Researcher: The target is the uncharacterized protein MJ1213 from Methanocaldococcus jannaschii: MKDRKILNEILSNTINELNLNDKKANIKIKIKPLKRKIASISLTNKTIYINKNILPYLSDEEIRFILAHELLHLKYGKYHINEFEEELLFLFPNKEAILINLINKLHQKK

The starting antibody Fv, numbered sequentially along each chain, is: VH: EVQLVQSGAEVKKPGESLKISCKGSGYTFTLYLIGWVRQMPGKGLEWMGIIYPRNSNTRYSPSFQGQVTISADKSITTAYLQWSSLKASDTAMYYCARIDFFLDYITYHWGQGTLVTVSS VL: DIVMTQTPLSSPVTLGQPASISCRSSQSLLDGAEKNQLYWLQQRPGQPPRLLIYEASNRFSGVPDRFSGSGAGTDFTLKISRVEAEDVGVYYCMQVLEFPDTFGGGTKVEIK

Predicted starting complex, target first:
Amino acid sequence: MKDRKILNEILSNTINELNLNDKKANIKIKIKPLKRKIASISLTNKTIYINKNILPYLSDEEIRFILAHELLHLKYGKYHINEFEEELLFLFPNKEAILINLINKLHQKK
Amino acid sequence: EVQLVQSGAEVKKPGESLKISCKGSGYTFTLYLIGWVRQMPGKGLEWMGIIYPRNSNTRYSPSFQGQVTISADKSITTAYLQWSSLKASDTAMYYCARIDFFLDYITYHWGQGTLVTVSS
Amino acid sequence: DIVMTQTPLSSPVTLGQPASISCRSSQSLLDGAEKNQLYWLQQRPGQPPRLLIYEASNRFSGVPDRFSGSGAGTDFTLKISRVEAEDVGVYYCMQVLEFPDTFGGGTKVEIK
């Protein structure tokens, strides 16, 4: 089980790694049952939502990846433009392996 | 560039079997779900079912459970929709779609469609 | 299954005038992340569907700003502010909250 303290620590470190400077944009994490998604960000609510049903099975690296992915939308907008993908690949050279594991966890039979 | 290329139009008689195909290219085939959608003449769209090609995990919409078989061959990056015995009511356009999972929202890439005509 | 009810069935529109399409769901489409899981698709004649709007109100890349979505819960609207000839086709709402994803019955937009 992931502790909320660990989640907030990973979030803080990831914000720093991405050079996101707006202190008034305090991003919160909420853990919610999401039927079809691993995670989501609301800029209006200043909140990253993480799927309650998959969170217990995520490694710290997978959580860091999820948070970095959602936070990069603050930097580059909603689309995966070249700069988005280049920065994500720089932080996560093993991105494809991480994505495969995440998709498997979301779509497991049982 | 992501592409889904479907097999050509089919004209069949009731009671015949049929297997139509959807070949994916330009992406990692086993990373994404493939779904099938039916569009009867002059009617709307209906999801039939989905498959996760990595492990062949398949889910059907209730009205299509037992009516069709969805399968995939990941070695040739191809998904299939098949009937063991066609009915005239199977006359429709059939689309395959790759379901893209962005962590925050879902998108789709569609094949061009396969027209299936079943008539006596 | 979530039932999607779409009106009108047909929307003949004078070129340059607005069109408005309504979609209602049999249950709330609000998910745990406070997003309405309602998508709008366009199907031009002889073509596969194309995504216009995700999560009730967000335009996909390359979708002109004359398309706008609104609504929440069970009631949603797609508006075309000034209909152009290329907008002819059938428009569908689709819920993606729960499998199986389900579509509205479609609204044909045509130039009169």

Modeller: Every structure and outcome we discuss is predicted, not measured.

Researcher: With H: and L: marking heavy and light chains, and target residues unprefixed, what does H:L31N + H:L33A do? H:Leu31 rests on Leu99 and Ile100, and H:Leu33 on His107.

Modeller: It ranks lower than the start. H:Asn31 keeps only Ile100 and H:Ala33 loses His107, so reduced nonpolar contact is the likely cost.

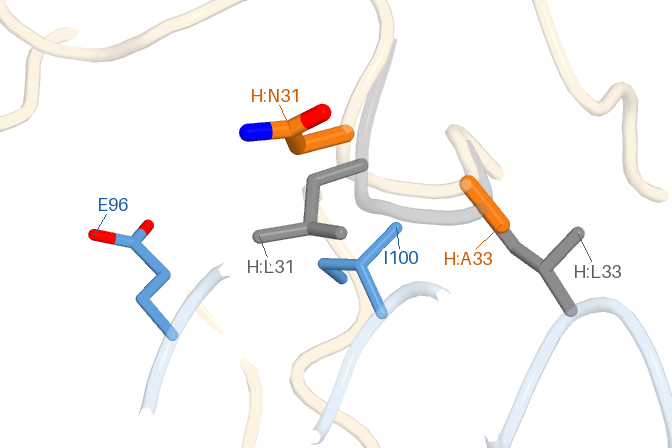
H:L31N + H:L33A near Glu96 and Ile100, with the old binder overlaid on the new pose, old side chains gray, new ones orange and target residues blue. The close-ups each come from a single predicted structure, whose polar contacts are dashed; the text follows the consensus of the predictions, so the two can differ.

Researcher: What about H:F102L + H:T107S? Neither original residue makes steady target contact.

Modeller: The ranking is essentially unchanged. H:Leu102 only grazes Ile38 and Leu99, and H:Ser107 finds no partner, so little seems gained.

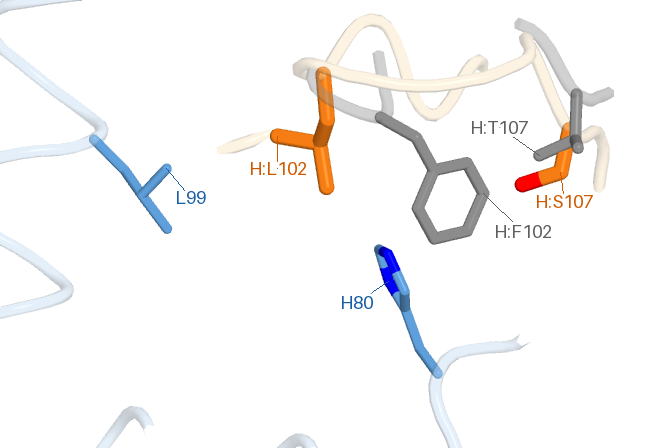
H:F102L + H:T107S, with His80 and Leu99.

Researcher: And H:Y52N + H:L103R? H:Tyr52 meets Ile103 and Asn104; H:Leu103 nestles among Ile38, Phe65, Ile66 and His69, pairing backbones with Ala39.

Modeller: This slightly underperforms in silico. H:Asn52 loses the Asn104 hydrogen bond and H:Arg103 moves to His80, perhaps because charge suits that largely nonpolar pocket poorly.

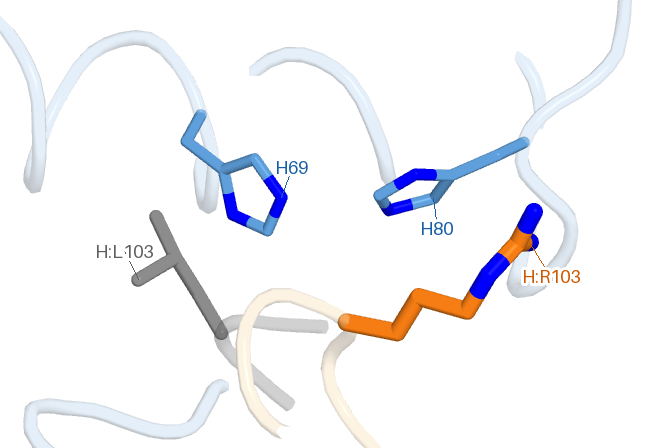
H:L103R near His69 and His80, with the old binder overlaid on the new pose.

Researcher: How does H:N57D + H:D104H fare? H:Asn57 touches Lys109 and bonds to the His107 backbone; H:Asp104 bonds to Lys37 and His73, near the similarly charged Glu70.

Modeller: It ranks lower, although H:Asp57 forms a salt bridge with Lys109 and H:His104 removes the repulsion. Hydrogen bonds lost elsewhere, to Glu96, Tyr79 and Arg36, may outweigh both.

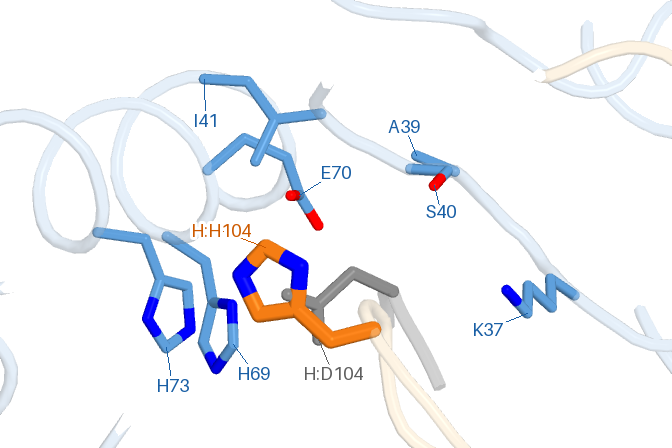
H:D104H among Lys37, Ile41, Glu70 and His73.

Researcher: What of H:F102T + L:A33L? H:Phe102 has no steady partner, and L:Ala33 lies against Tyr49.

Modeller: That ranks far lower. No reliable pose emerges, so contacts cannot explain the drop.

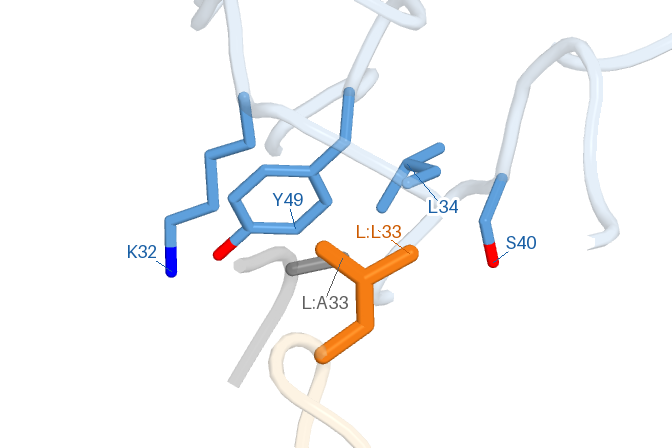
L:A33L, with Lys32, Leu34, Ser40 and Tyr49.

Researcher: And H:L31N + L:Q37L? H:Leu31 covers Leu99 and Ile100, while L:Gln37 brushes Lys37.

Modeller: The design underperforms in silico. H:Asn31 trades its packing for a hydrogen bond to Glu96, apparently a poor exchange, while L:Leu37 still just brushes Lys37.

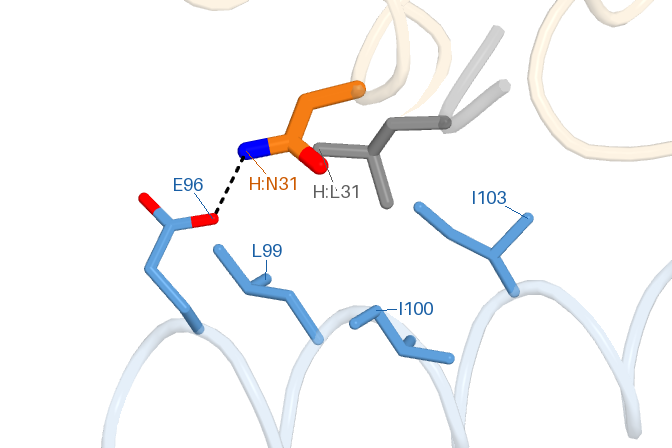
H:L31N beside Glu96, Leu99, Ile100 and Ile103.

Researcher: What happens with H:N57D + H:F102D? H:Asn57 contacts His107 and Lys109; H:Phe102 holds nothing steadily.

Modeller: It ranks about level. H:Asp57 only skims His107 and Gln108, while H:Asp102 bonds to His80 but approaches the negative Glu85. Gains and losses may cancel.

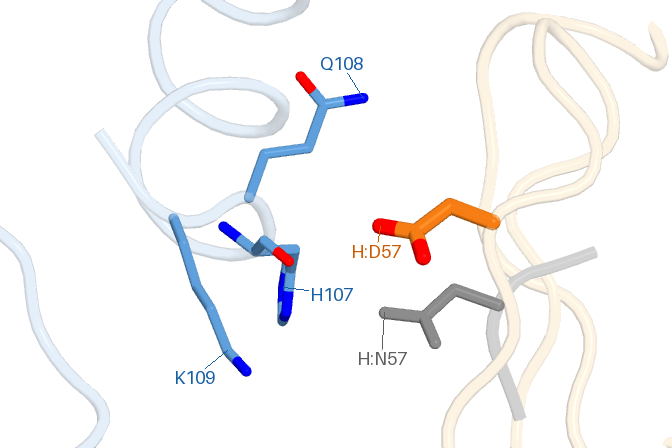
H:N57D beside His107, Gln108 and Lys109.

Researcher: How about H:N57W + H:Y105V? That replaces the same asparagine by His107 and Lys109, plus a tyrosine grazing Lys37, Lys78 and Tyr79.

Modeller: There is no clear change. H:Trp57 leans on His107, perhaps compensating for the lost hydrogen bond, and H:Val105 makes no lasting contact.

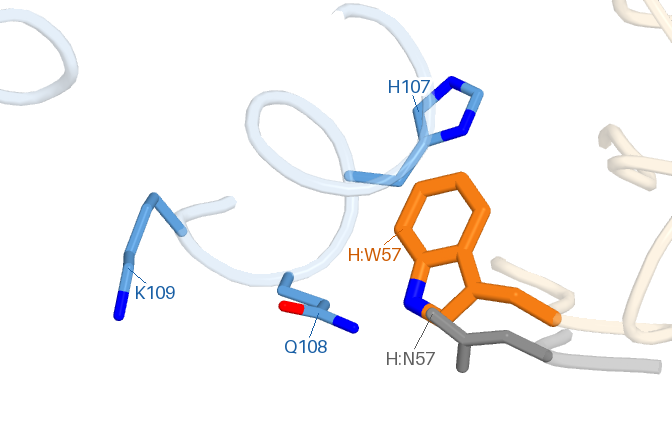
H:N57W beside His107, Gln108 and Lys109.

Researcher: And L:L97E + L:F99Y? Both original residues lightly touch Arg36, and L:Leu97 also brushes Lys35.

Modeller: This outperforms the start in silico and becomes the current lead. L:Tyr99 lies against Arg36 and hydrogen-bonds to it, while L:Glu97 stays peripheral. The added hydroxyl and a negative charge near this basic loop could both help; their effects are not separated.

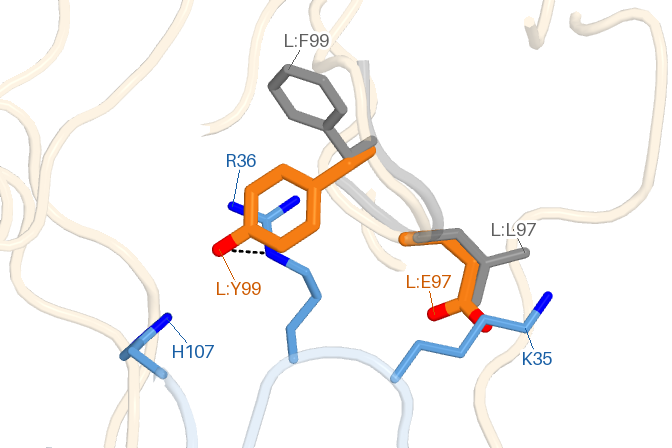
L:L97E + L:F99Y, with Lys35, Arg36 and His107.

Researcher: What does L:S61I + L:V96E do? L:Ser61 skims Tyr79, and the L:Val96 backbone bonds to Arg36.

Modeller: It ranks lower than the current lead. L:Glu96 adds a salt bridge to Arg36 and L:Ile61 changes little, but H:Leu31 loses Leu99 and Ile103, which may matter more.

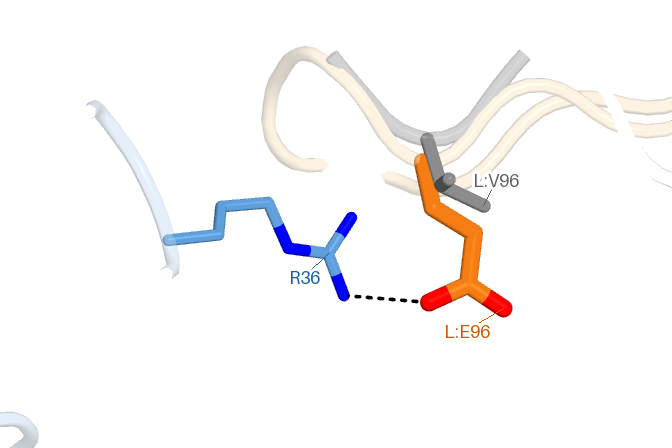
L:V96E beside Arg36.

Researcher: And H:L31S + L:V96L? H:Leu31 now spans Glu96, Leu99, Ile100 and Ile103; L:Val96 has its backbone bond to Arg36.

Modeller: The pair underperforms in silico. L:Leu96 adds contact with Arg36, but H:Ser31 offers only a hydrogen bond to Glu96. Once more, a polar residue seems a poor match for this helix face.

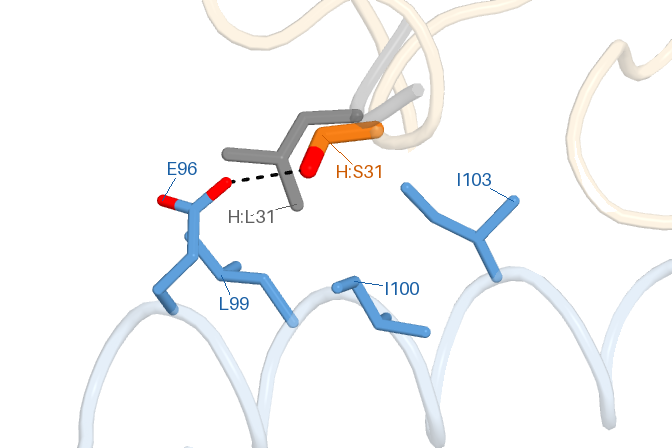
H:L31S beside Glu96, Leu99, Ile100 and Ile103.

Researcher: What about H:R54G + H:F101L? H:Arg54 lies on Ile100, and H:Phe101 on Leu106 and His107.

Modeller: It ranks slightly higher, and both substitutions carry forward. H:Gly54 has no steady partner and H:Leu101 merely grazes Arg36, Lys37 and His107, so the contacts leave the gain unexplained.

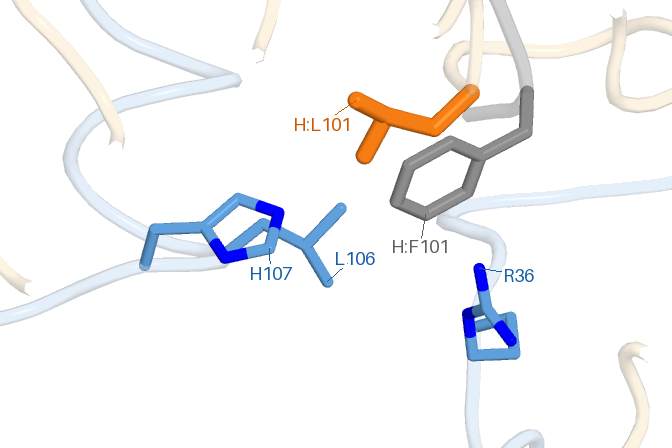
H:F101L, with Arg36, Leu106 and His107.

Researcher: How does H:L101W + L:Y99D compare? H:Leu101 has just those glancing contacts, while L:Tyr99 holds Arg36.

Modeller: It roughly ties with the current lead. H:Trp101 presses against Arg36, Lys37 and Leu106 and bonds to the Arg36 backbone, whereas L:Asp99 hardly reaches Arg36. One substitution may offset the other.

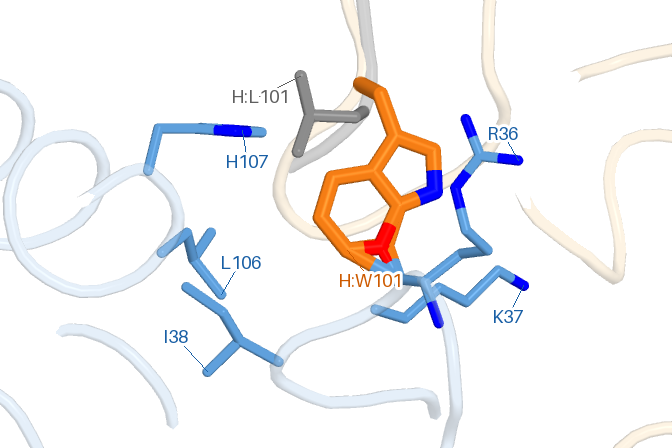
H:L101W among Arg36, Lys37, Ile38, Leu106 and His107.

Researcher: And H:L103I + L:A33M? H:Leu103 now rests on His69, and L:Ala33 on Tyr49.

Modeller: That design ranks lower. H:Ile103 keeps His69, and L:Met33 adds Leu34, Lys37 and Ser40, but light-chain hydrogen bonds to Asn45 and Arg36 disappear. Bulk at L:33 may displace its neighbours, which would also fit the leucine result.

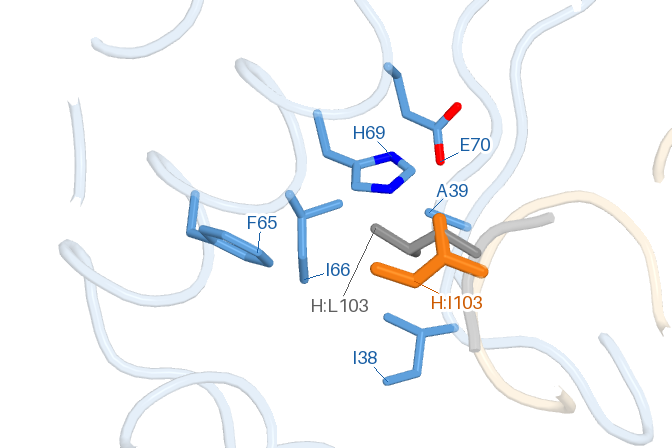
H:L103I among Ile38, Phe65, Ile66 and His69.

Researcher: What of H:L101F + H:F102G? H:Leu101 skims Arg36, Lys37 and His107, and H:Phe102 now sits against Ile38 and Leu99.

Modeller: It outperforms the current lead in silico and replaces it. The restored H:Phe101 settles on Leu99, Leu102 and Ile103, with a backbone bond to His107, while H:Gly102 pairs backbones with Ile38. Glycine plausibly gives the loop room to reseat the ring, though neither substitution is isolated.

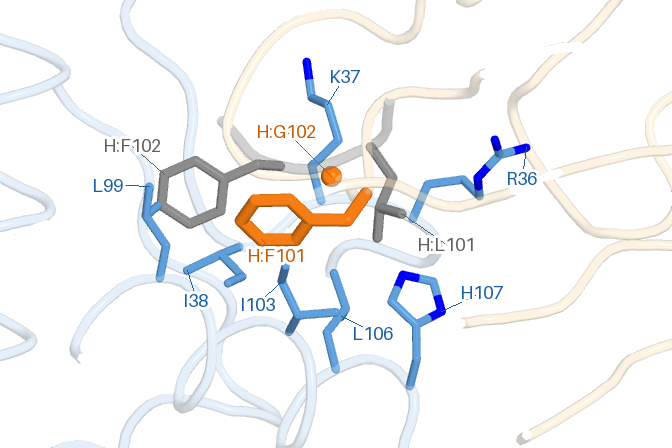
H:L101F + H:F102G, with Ile38, Leu99, Ile103 and His107.

Researcher: And H:G102Y + L:G32L? H:Gly102 has that Ile38 bond; L:Gly32 brushes Lys32, Pro33, Leu34 and Tyr49.

Modeller: This underperforms in silico. H:Tyr102 meets His80 and L:Leu32 meets Pro33, but the Ile38 bond goes and H:Phe101 leaves Leu99, suggesting that the heavy-chain loop loses its fit.

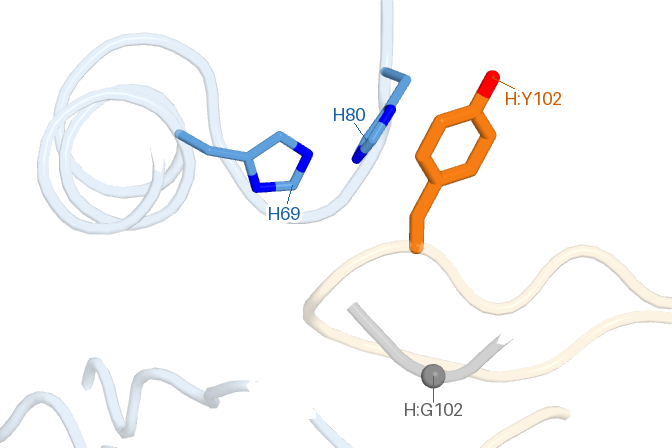
H:G102Y near His69 and His80, with the old binder overlaid on the new pose.

Researcher: How about L:V96Q + L:E97Y? L:Val96 bonds to Arg36 through its backbone, and L:Glu97 grazes Lys35 and Arg36.

Modeller: It ranks far lower. L:Tyr97 lies on Lys35, but L:Gln96 loses the Arg36 bond and the pose shifts, taking H:Leu31 off Glu96 and Ile100. Disturbing this loop may unsettle the wider interface.

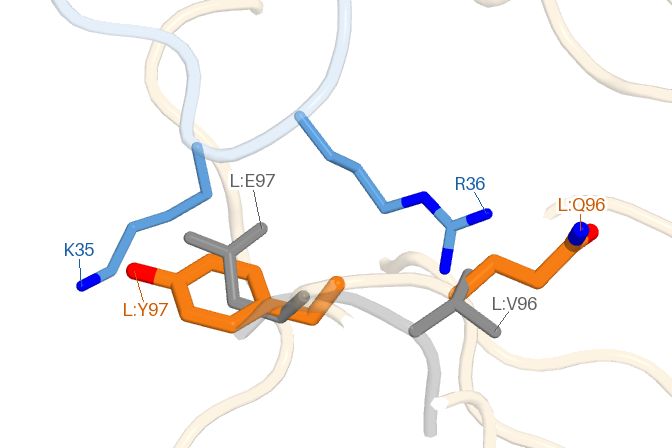
L:V96Q + L:E97Y beside Lys35 and Arg36.

Researcher: Which design ranks highest overall?

Modeller: The one carrying H:R54G + H:F102G + L:L97E + L:F99Y. It ranks far higher than the start, with a confidently predicted interface: VH: EVQLVQSGAEVKKPGESLKISCKGSGYTFTLYLIGWVRQMPGKGLEWMGIIYPGNSNTRYSPSFQGQVTISADKSITTAYLQWSSLKASDTAMYYCARIDFGLDYITYHWGQGTLVTVSS VL: DIVMTQTPLSSPVTLGQPASISCRSSQSLLDGAEKNQLYWLQQRPGQPPRLLIYEASNRFSGVPDRFSGSGAGTDFTLKISRVEAEDVGVYYCMQVEEYPDTFGGGTKVEIK

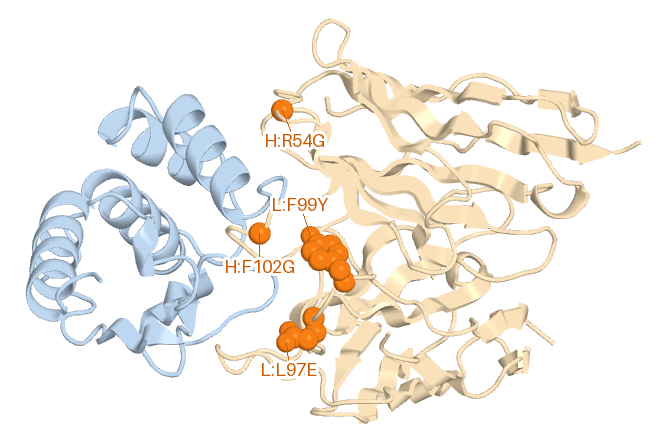
The whole final complex, with the target pale blue, the binder pale orange and side chains that differ from the start as orange spheres.

Researcher: What does this target want from a binder?

Modeller: The predictions favor nonpolar side chains against the helix bearing Leu99, Ile100 and Ile103: leucine at H:31 and phenylalanine at H:101, supported by H:Tyr52. Alongside, glycine at H:102 pairs backbones with Ile38, and H:Leu103 rests on His69.

For the basic loop, they favor acids and hydrogen bonds. L:Glu98, L:Asp101 and L:Glu55 form salt bridges with Lys35, Arg36 and Lys37 respectively, while L:Tyr99 and the L:Val96 backbone also hold Arg36.

They disfavor small polar residues at H:31, bulk at L:33, and replacing L:Val96 or H:Leu103, although paired substitutions make each attribution tentative. An extra salt bridge does not improve predicted binding in the designs that give up established contacts elsewhere.